Variants of a minibinder against a Bacillota DUF2935 protein

The binder covered a helical surface of a DUF2935 domain-containing protein from Bacillota, where aliphatic and aromatic side chains lay among histidines and charged residues.

Target sequence: MRFYYGNKSINRVLDEMEFWKRQEAEHTVVIRKIVTDLEHPFQEKLEDLENEFSKIEERTVEYIQVLNRSGYSPTIYQEIMNLVNFALLQSEHFVVFLNKIINESQAVKNNRPAIIVINHIQRESEYFIGIARTILENYCYW

Starting 65-residue minibinder: SEIEELKEAFLMIFRALKAAGAPQEDYEMARKLFLFFARGIMHSDPSFTEEDAKRIFQELYDEVQ

Backbone model:
Amino acid sequence: MRFYYGNKSINRVLDEMEFWKRQEAEHTVVIRKIVTDLEHPFQEKLEDLENEFSKIEERTVEYIQVLNRSGYSPTIYQEIMNLVNFALLQSEHFVVFLNKIINESQAVKNNRPAIIVINHIQRESEYFIGIARTILENYCYW
Amino acid sequence: SEIEELKEAFLMIFRALKAAGAPQEDYEMARKLFLFFARGIMHSDPSFTEEDAKRIFQELYDEVQ
């Protein structure tokens, strides 16, 4: 099977990346605001993750600007796919970390609304993970 | 469903805010958080609108008052 990467296809990849990485960065802030007594190691990791997600969002915006200015090349396609792969791994690690919070945090254990919100956040990250895996699978078969 | 889960969580949050005698700015923060999550739902479900989200938030707020 063969498929064609056009300007609109790769731009949609970047648009999904920008949206979901912005969302994931804000999710780390939401958790810290809802669970005000969250254990310090978890709080620090969420702050680190906010910065990591924001960096990927920023890199995504930079590639959008590059495509608008310079257009496509095989090198730029490969760089974008490398970014998608990094973003995928990053989101997978976030889901694992959220499970760790749910299972190990005493602050979260006693905060039922926080548990519901964190589970919701986890499913949104899993939605992006599904998108990213599909993008990489289609790219890798070439 | 995602919206029903969100409603349950925010109803619990509003009840806690009411019980604590929380100031109005805490309710405004809760509104911002609700609408933030609603944007995620709208991205995945085009039939769910910003007007739906605002209406649902107001219903939850009124229920607790």

All structures and outcomes were computed from predicted interfaces, not measured. Each variant was made from and compared with the reference, the best design up to that point.

Ala9→Gly removed a methyl group in binder helix 1 that rested against target Ile116. With this mutation, the complex was predicted to be about as stable as before. Glycine only grazed target Ile116 and His120, but binder Ile13 now reached Ile116, perhaps compensating.

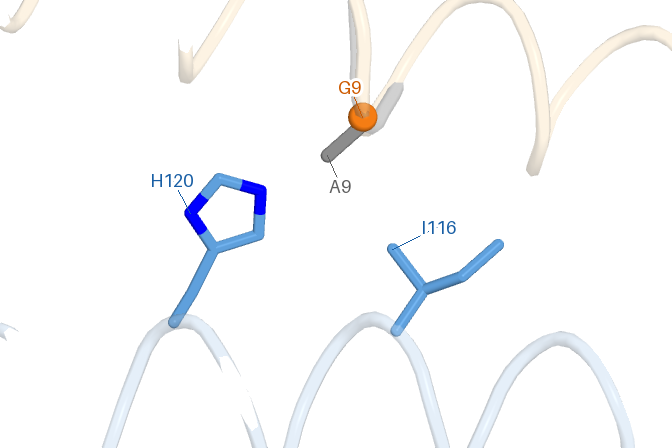
Ala9→Gly beside target Ile116 and His120, with the old side chain gray, the new residue orange and target residues blue. Here and below, any dashes link polar atoms that lie close in one sampled model; some don't hold up in repeat predictions, and the text doesn't count them.

His43→Phe replaced a helix 2 histidine that hydrogen-bonded to target Glu16 and lay against Phe19 and Trp20. Modelled binding strength seemed level with the reference. Phenylalanine found no lasting contact and the binder shifted, its Glu2 gaining a salt bridge to target Arg123 that may have helped offset the loss.

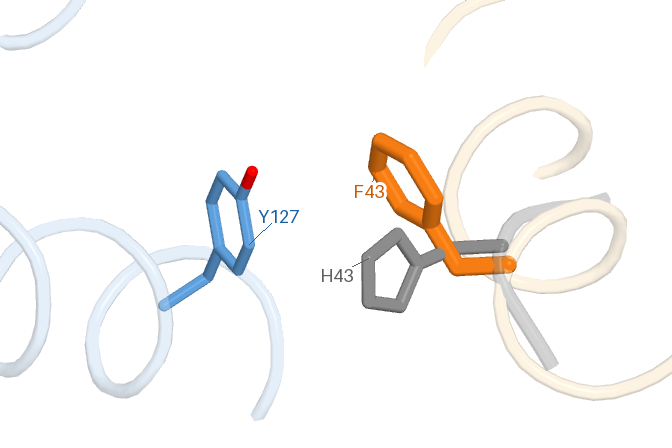
His43→Phe with target Tyr127.

Ile41→Arg altered a helix 2 residue that leaned on target His120. Introducing it left predicted affinity about the same. Arginine merely brushed target Glu124, while binder Arg39 gained a hydrogen bond to target Gln23, suggesting that the isoleucine contact was replaceable.

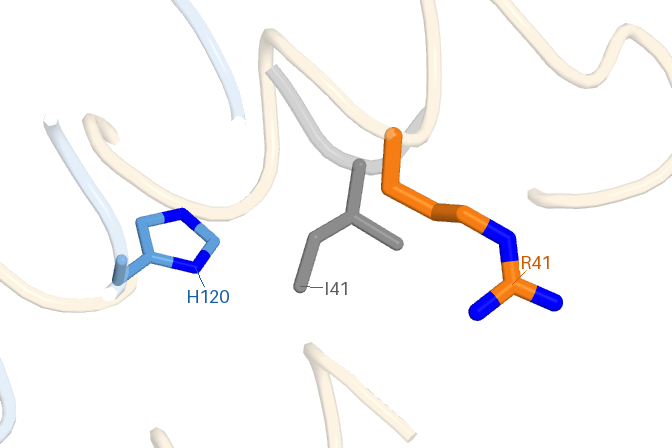
Ile41→Arg with target His120.

Leu33→Gly deleted a helix 2 side chain that covered target Val30. In a word, the prediction was neutral. Glycine made no consistent contact, but new ones from binder Phe37 to target His27 and binder Arg39 to target Gln23 possibly made up the difference.

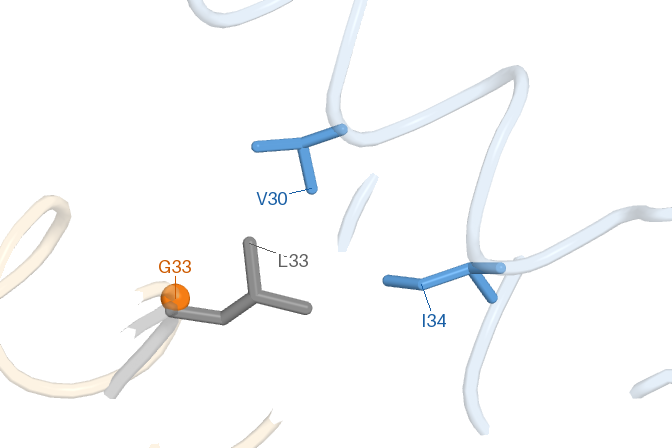
Leu33→Gly with target Val30 and Ile34.

His43→Ile exchanged the histidine that engaged target Glu16, Phe19 and Trp20. The variant showed essentially unchanged binding in the model. Isoleucine only skimmed target Tyr127, and the binder moved, bringing its Asp26 and Met29 onto target Lys33. As with phenylalanine, repositioning apparently absorbed the loss.

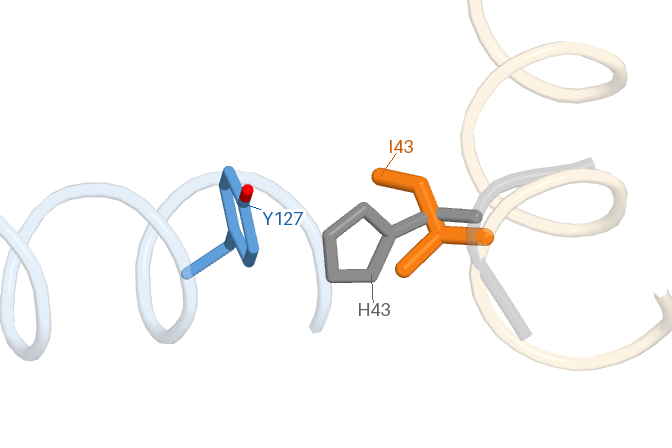
His43→Ile with target Tyr127.

Phe37→Tyr added a hydroxyl to a helix 2 ring seated among target Val30, Val117, His120 and Ile121. The resulting complex was predicted to be less stable. The binder could not be placed reliably, so its new contacts were unknown. A larger, more polar ring plausibly fitted this mostly nonpolar pocket poorly.

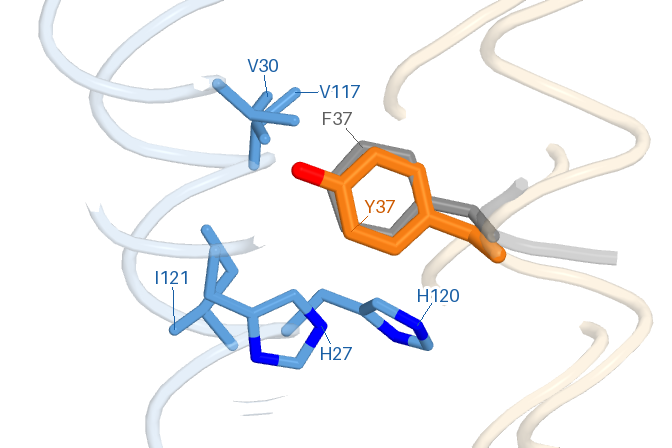
Phe37→Tyr with target His27, Val30, Val117, His120 and Ile121.

Met12→Val shortened a helix 1 side chain spanning target Arg112, Pro113 and Ile116. Computed binding strength appeared comparable to the reference. Valine retained only Ile116, implying that the reach of methionine was not essential.

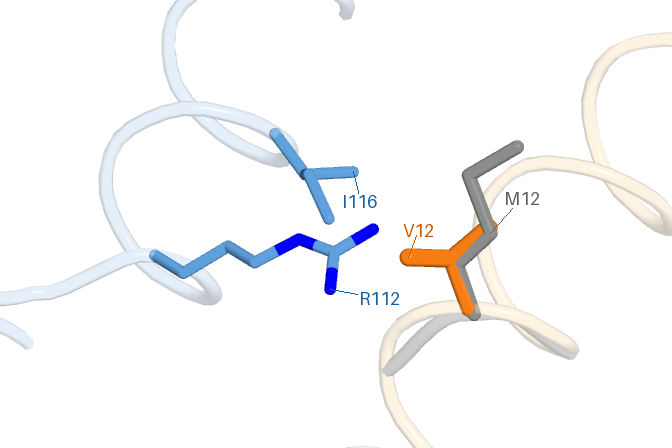
Met12→Val with target Arg112 and Ile116.

Arg39→Lys changed a helix 2 residue that scarcely reached target Phe19. The mutation raised predicted affinity, and this variant became the reference. Lysine settled against Phe19, and binder Ala9 gained contact with target Pro113. The slimmer side chain may have fitted well enough to outweigh the nearby positive charge of target Arg22.

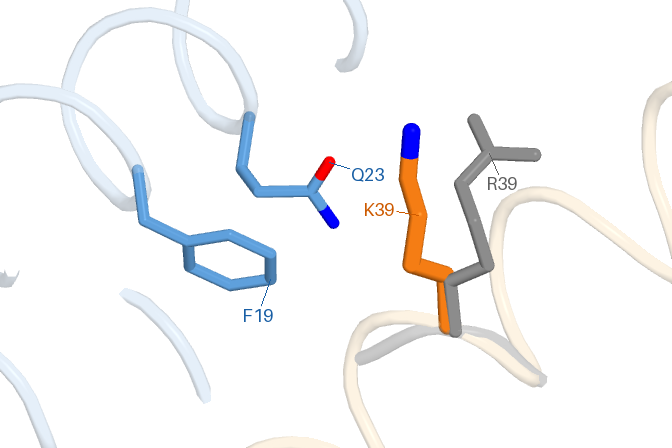
Arg39→Lys with target Phe19 and Gln23.

Lys39→Leu replaced that lysine, which lay on target Phe19 near Arg22. In short, the computed result was worse, and lysine stayed. Leucine hardly met Phe19, much like arginine. Removing the repulsion was evidently not enough, and the site perhaps preferred a long, unbranched side chain.

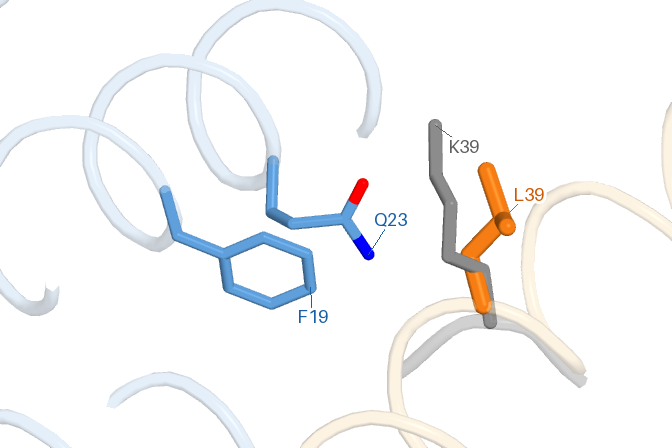
Lys39→Leu with target Phe19 and Gln23.

Glu8→Tyr replaced a helix 1 glutamate that, in this reference, formed a salt bridge with target Arg112 and touched Ile116. The variant showed reduced predicted binding. Tyrosine lay against both residues, but the salt bridge was gone and binder Lys39 left target Phe19. Aromatic packing probably could not repay those losses.

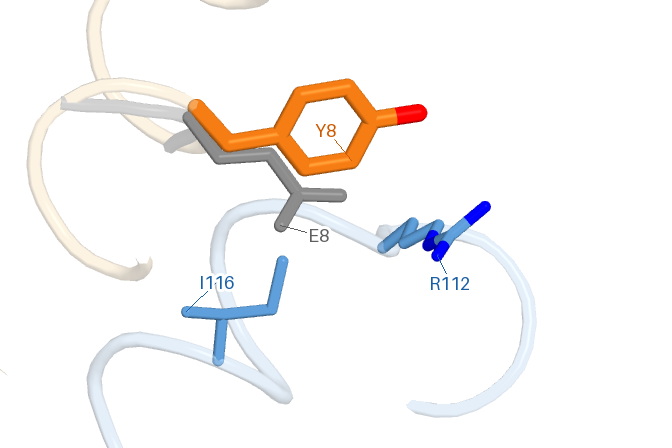
Glu8→Tyr with target Arg112 and Ile116.

Phe37→Leu replaced the ring lodged among target Val30, Val117, His120 and Ile121. With leucine, the complex was predicted to be far more stable, and the variant became the reference. Leucine kept all those partners except His120. Binder Ile13 now met target Ile34, and binder Met29 and Leu33 met target Lys33, although binder Phe36 and Lys39 lost some packing. A smaller, still nonpolar side chain likely let both helices seat more favorably.

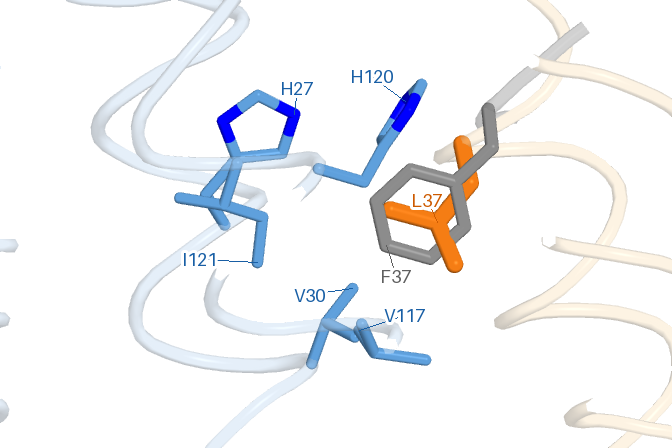
Phe37→Leu with target His27, Val30, Val117, His120 and Ile121.

Phe14→Leu/Phe36→Ile changed a helix 1 residue without persistent target contact and a helix 2 residue lying on target Glu26 and Val30. Predicted binding strength seemed higher than for the reference, and both mutations were carried forward. Leu14 remained out of steady contact, while Ile36 kept both partners and added a backbone hydrogen bond to target Gln23. The smaller residue may have let the backbone approach, but neither mutation was tested alone.

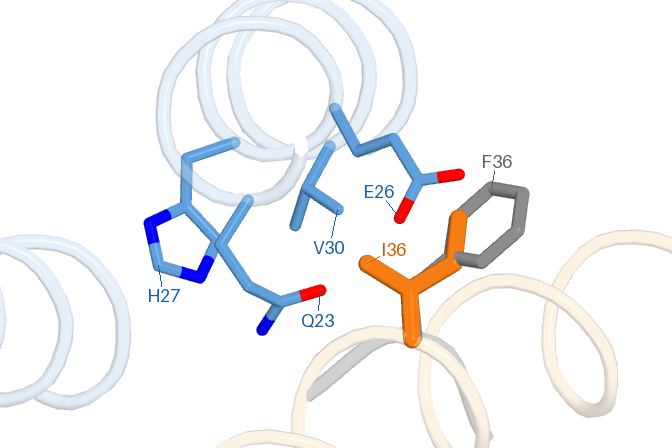
Phe36→Ile with target Gln23, Glu26, His27 and Val30.

Glu5→Leu/Leu37→Asp replaced a helix 1 glutamate salt-bridged to target Arg123 and the leucine among target Val30, Val117 and Ile121. Introducing the pair sharply lowered predicted affinity. Leu5 found no steady partner. Asp37 abandoned the nonpolar contacts, hydrogen-bonding to target His27 and His120 beside the like charge of Glu124. Lost packing, repulsion and the broken salt bridge could all have contributed.

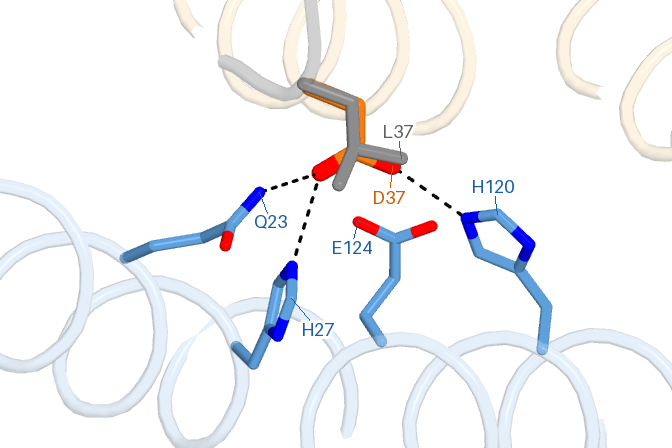
Leu37→Asp with target Gln23, His27, His120 and Glu124.

Glu2→Asp/Ile36→Val shortened two side chains. Glu2, in helix 1, had hydrogen-bonded to target His120 and paired with Arg123, while Ile36 had engaged target Gln23, Glu26 and Val30. The predicted effect was, in a word, neutral. Asp2 lost the hydrogen bond but kept the salt bridge and its packing against His120, and Val36 preserved the isoleucine's contacts, which probably explained the tolerance.

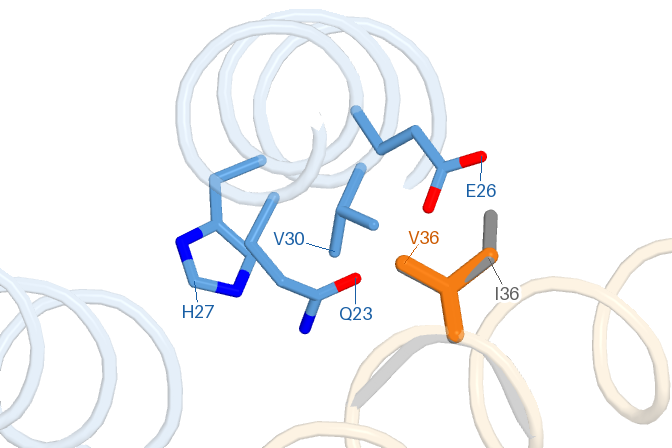
Ile36→Val with target Gln23, Glu26, His27 and Val30.

Leu33→Met lengthened a side chain that now rested on target Val30 and Lys33. The variant showed little change in modelled binding. Methionine additionally reached target Val29. Together with the earlier glycine, this suggested that packing here mattered little.

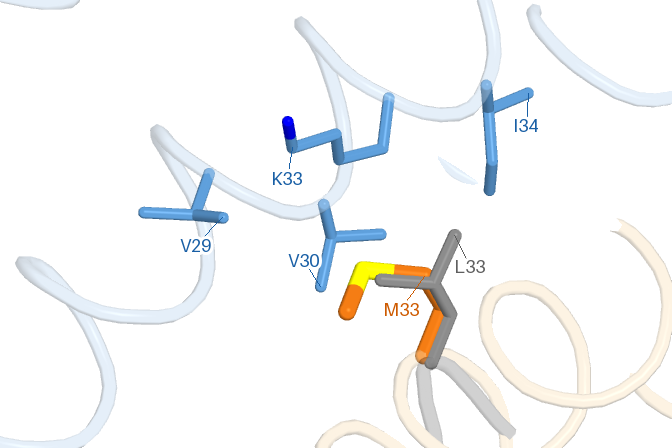
Leu33→Met with target Val29, Val30, Lys33 and Ile34.

Met12→Glu put a charge where methionine touched target Arg112 and Pro113. With glutamate there, the complex was expected to be about as stable as before, and the reference stood. Glu12 kept both contacts and formed a salt bridge with Arg112, whose benefit may have been cancelled by the cost of shedding water from the charges.

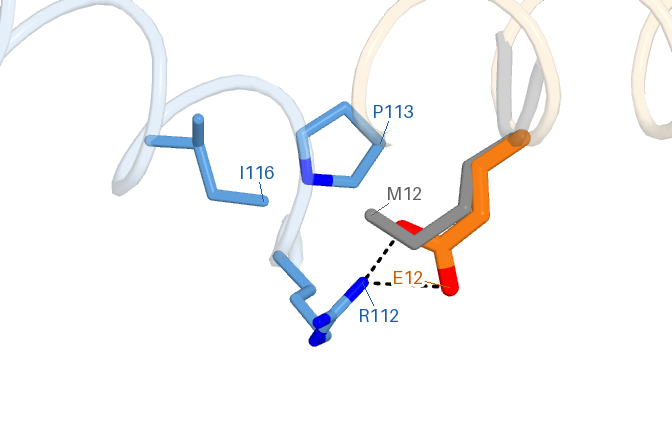
Met12→Glu with target Arg112, Pro113 and Ile116.

The best design overall carried Phe14→Leu/Phe36→Ile/Phe37→Leu/Arg39→Lys. It ranked far above the start in the predictions, with a confidently modelled interface.

Its sequence was: SEIEELKEAFLMILRALKAAGAPQEDYEMARKLFLILAKGIMHSDPSFTEEDAKRIFQELYDEVQ

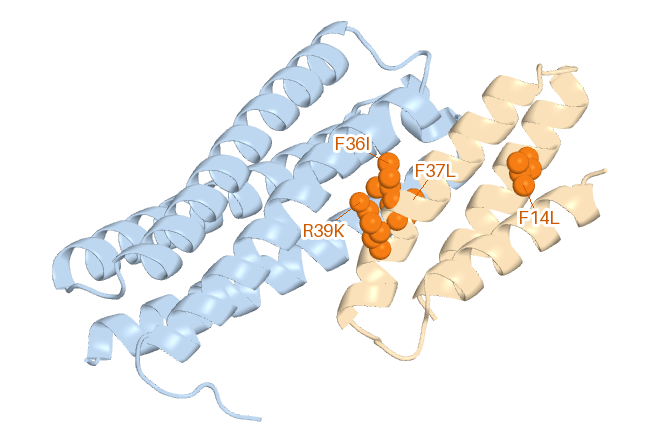
The whole final complex, with the target pale blue, the binder pale orange and side chains differing from the start as orange spheres.

Above all, the predictions favored a medium-sized nonpolar residue, leucine, at binder position 37, facing target Val30, Val117 and Ile121. Alongside Leu14, they favored isoleucine or valine at position 36, lying over target Glu26 and Val30 with a backbone hydrogen bond to Gln23. Lysine was preferred at position 39, where in the final model it touched target Gln23 and formed a salt bridge with Glu26. On helix 1, the favored design kept acidic residues at positions 2 and 5, paired with target Arg123, and glutamate at position 8, against target Ile116. Binder positions 9, 12, 33, 41 and 43 touched the target but tolerated the substitutions tried. The predictions argued against tyrosine at 8 or 37, leucine at 39, and aspartate at 37 combined with loss of the acid at 5.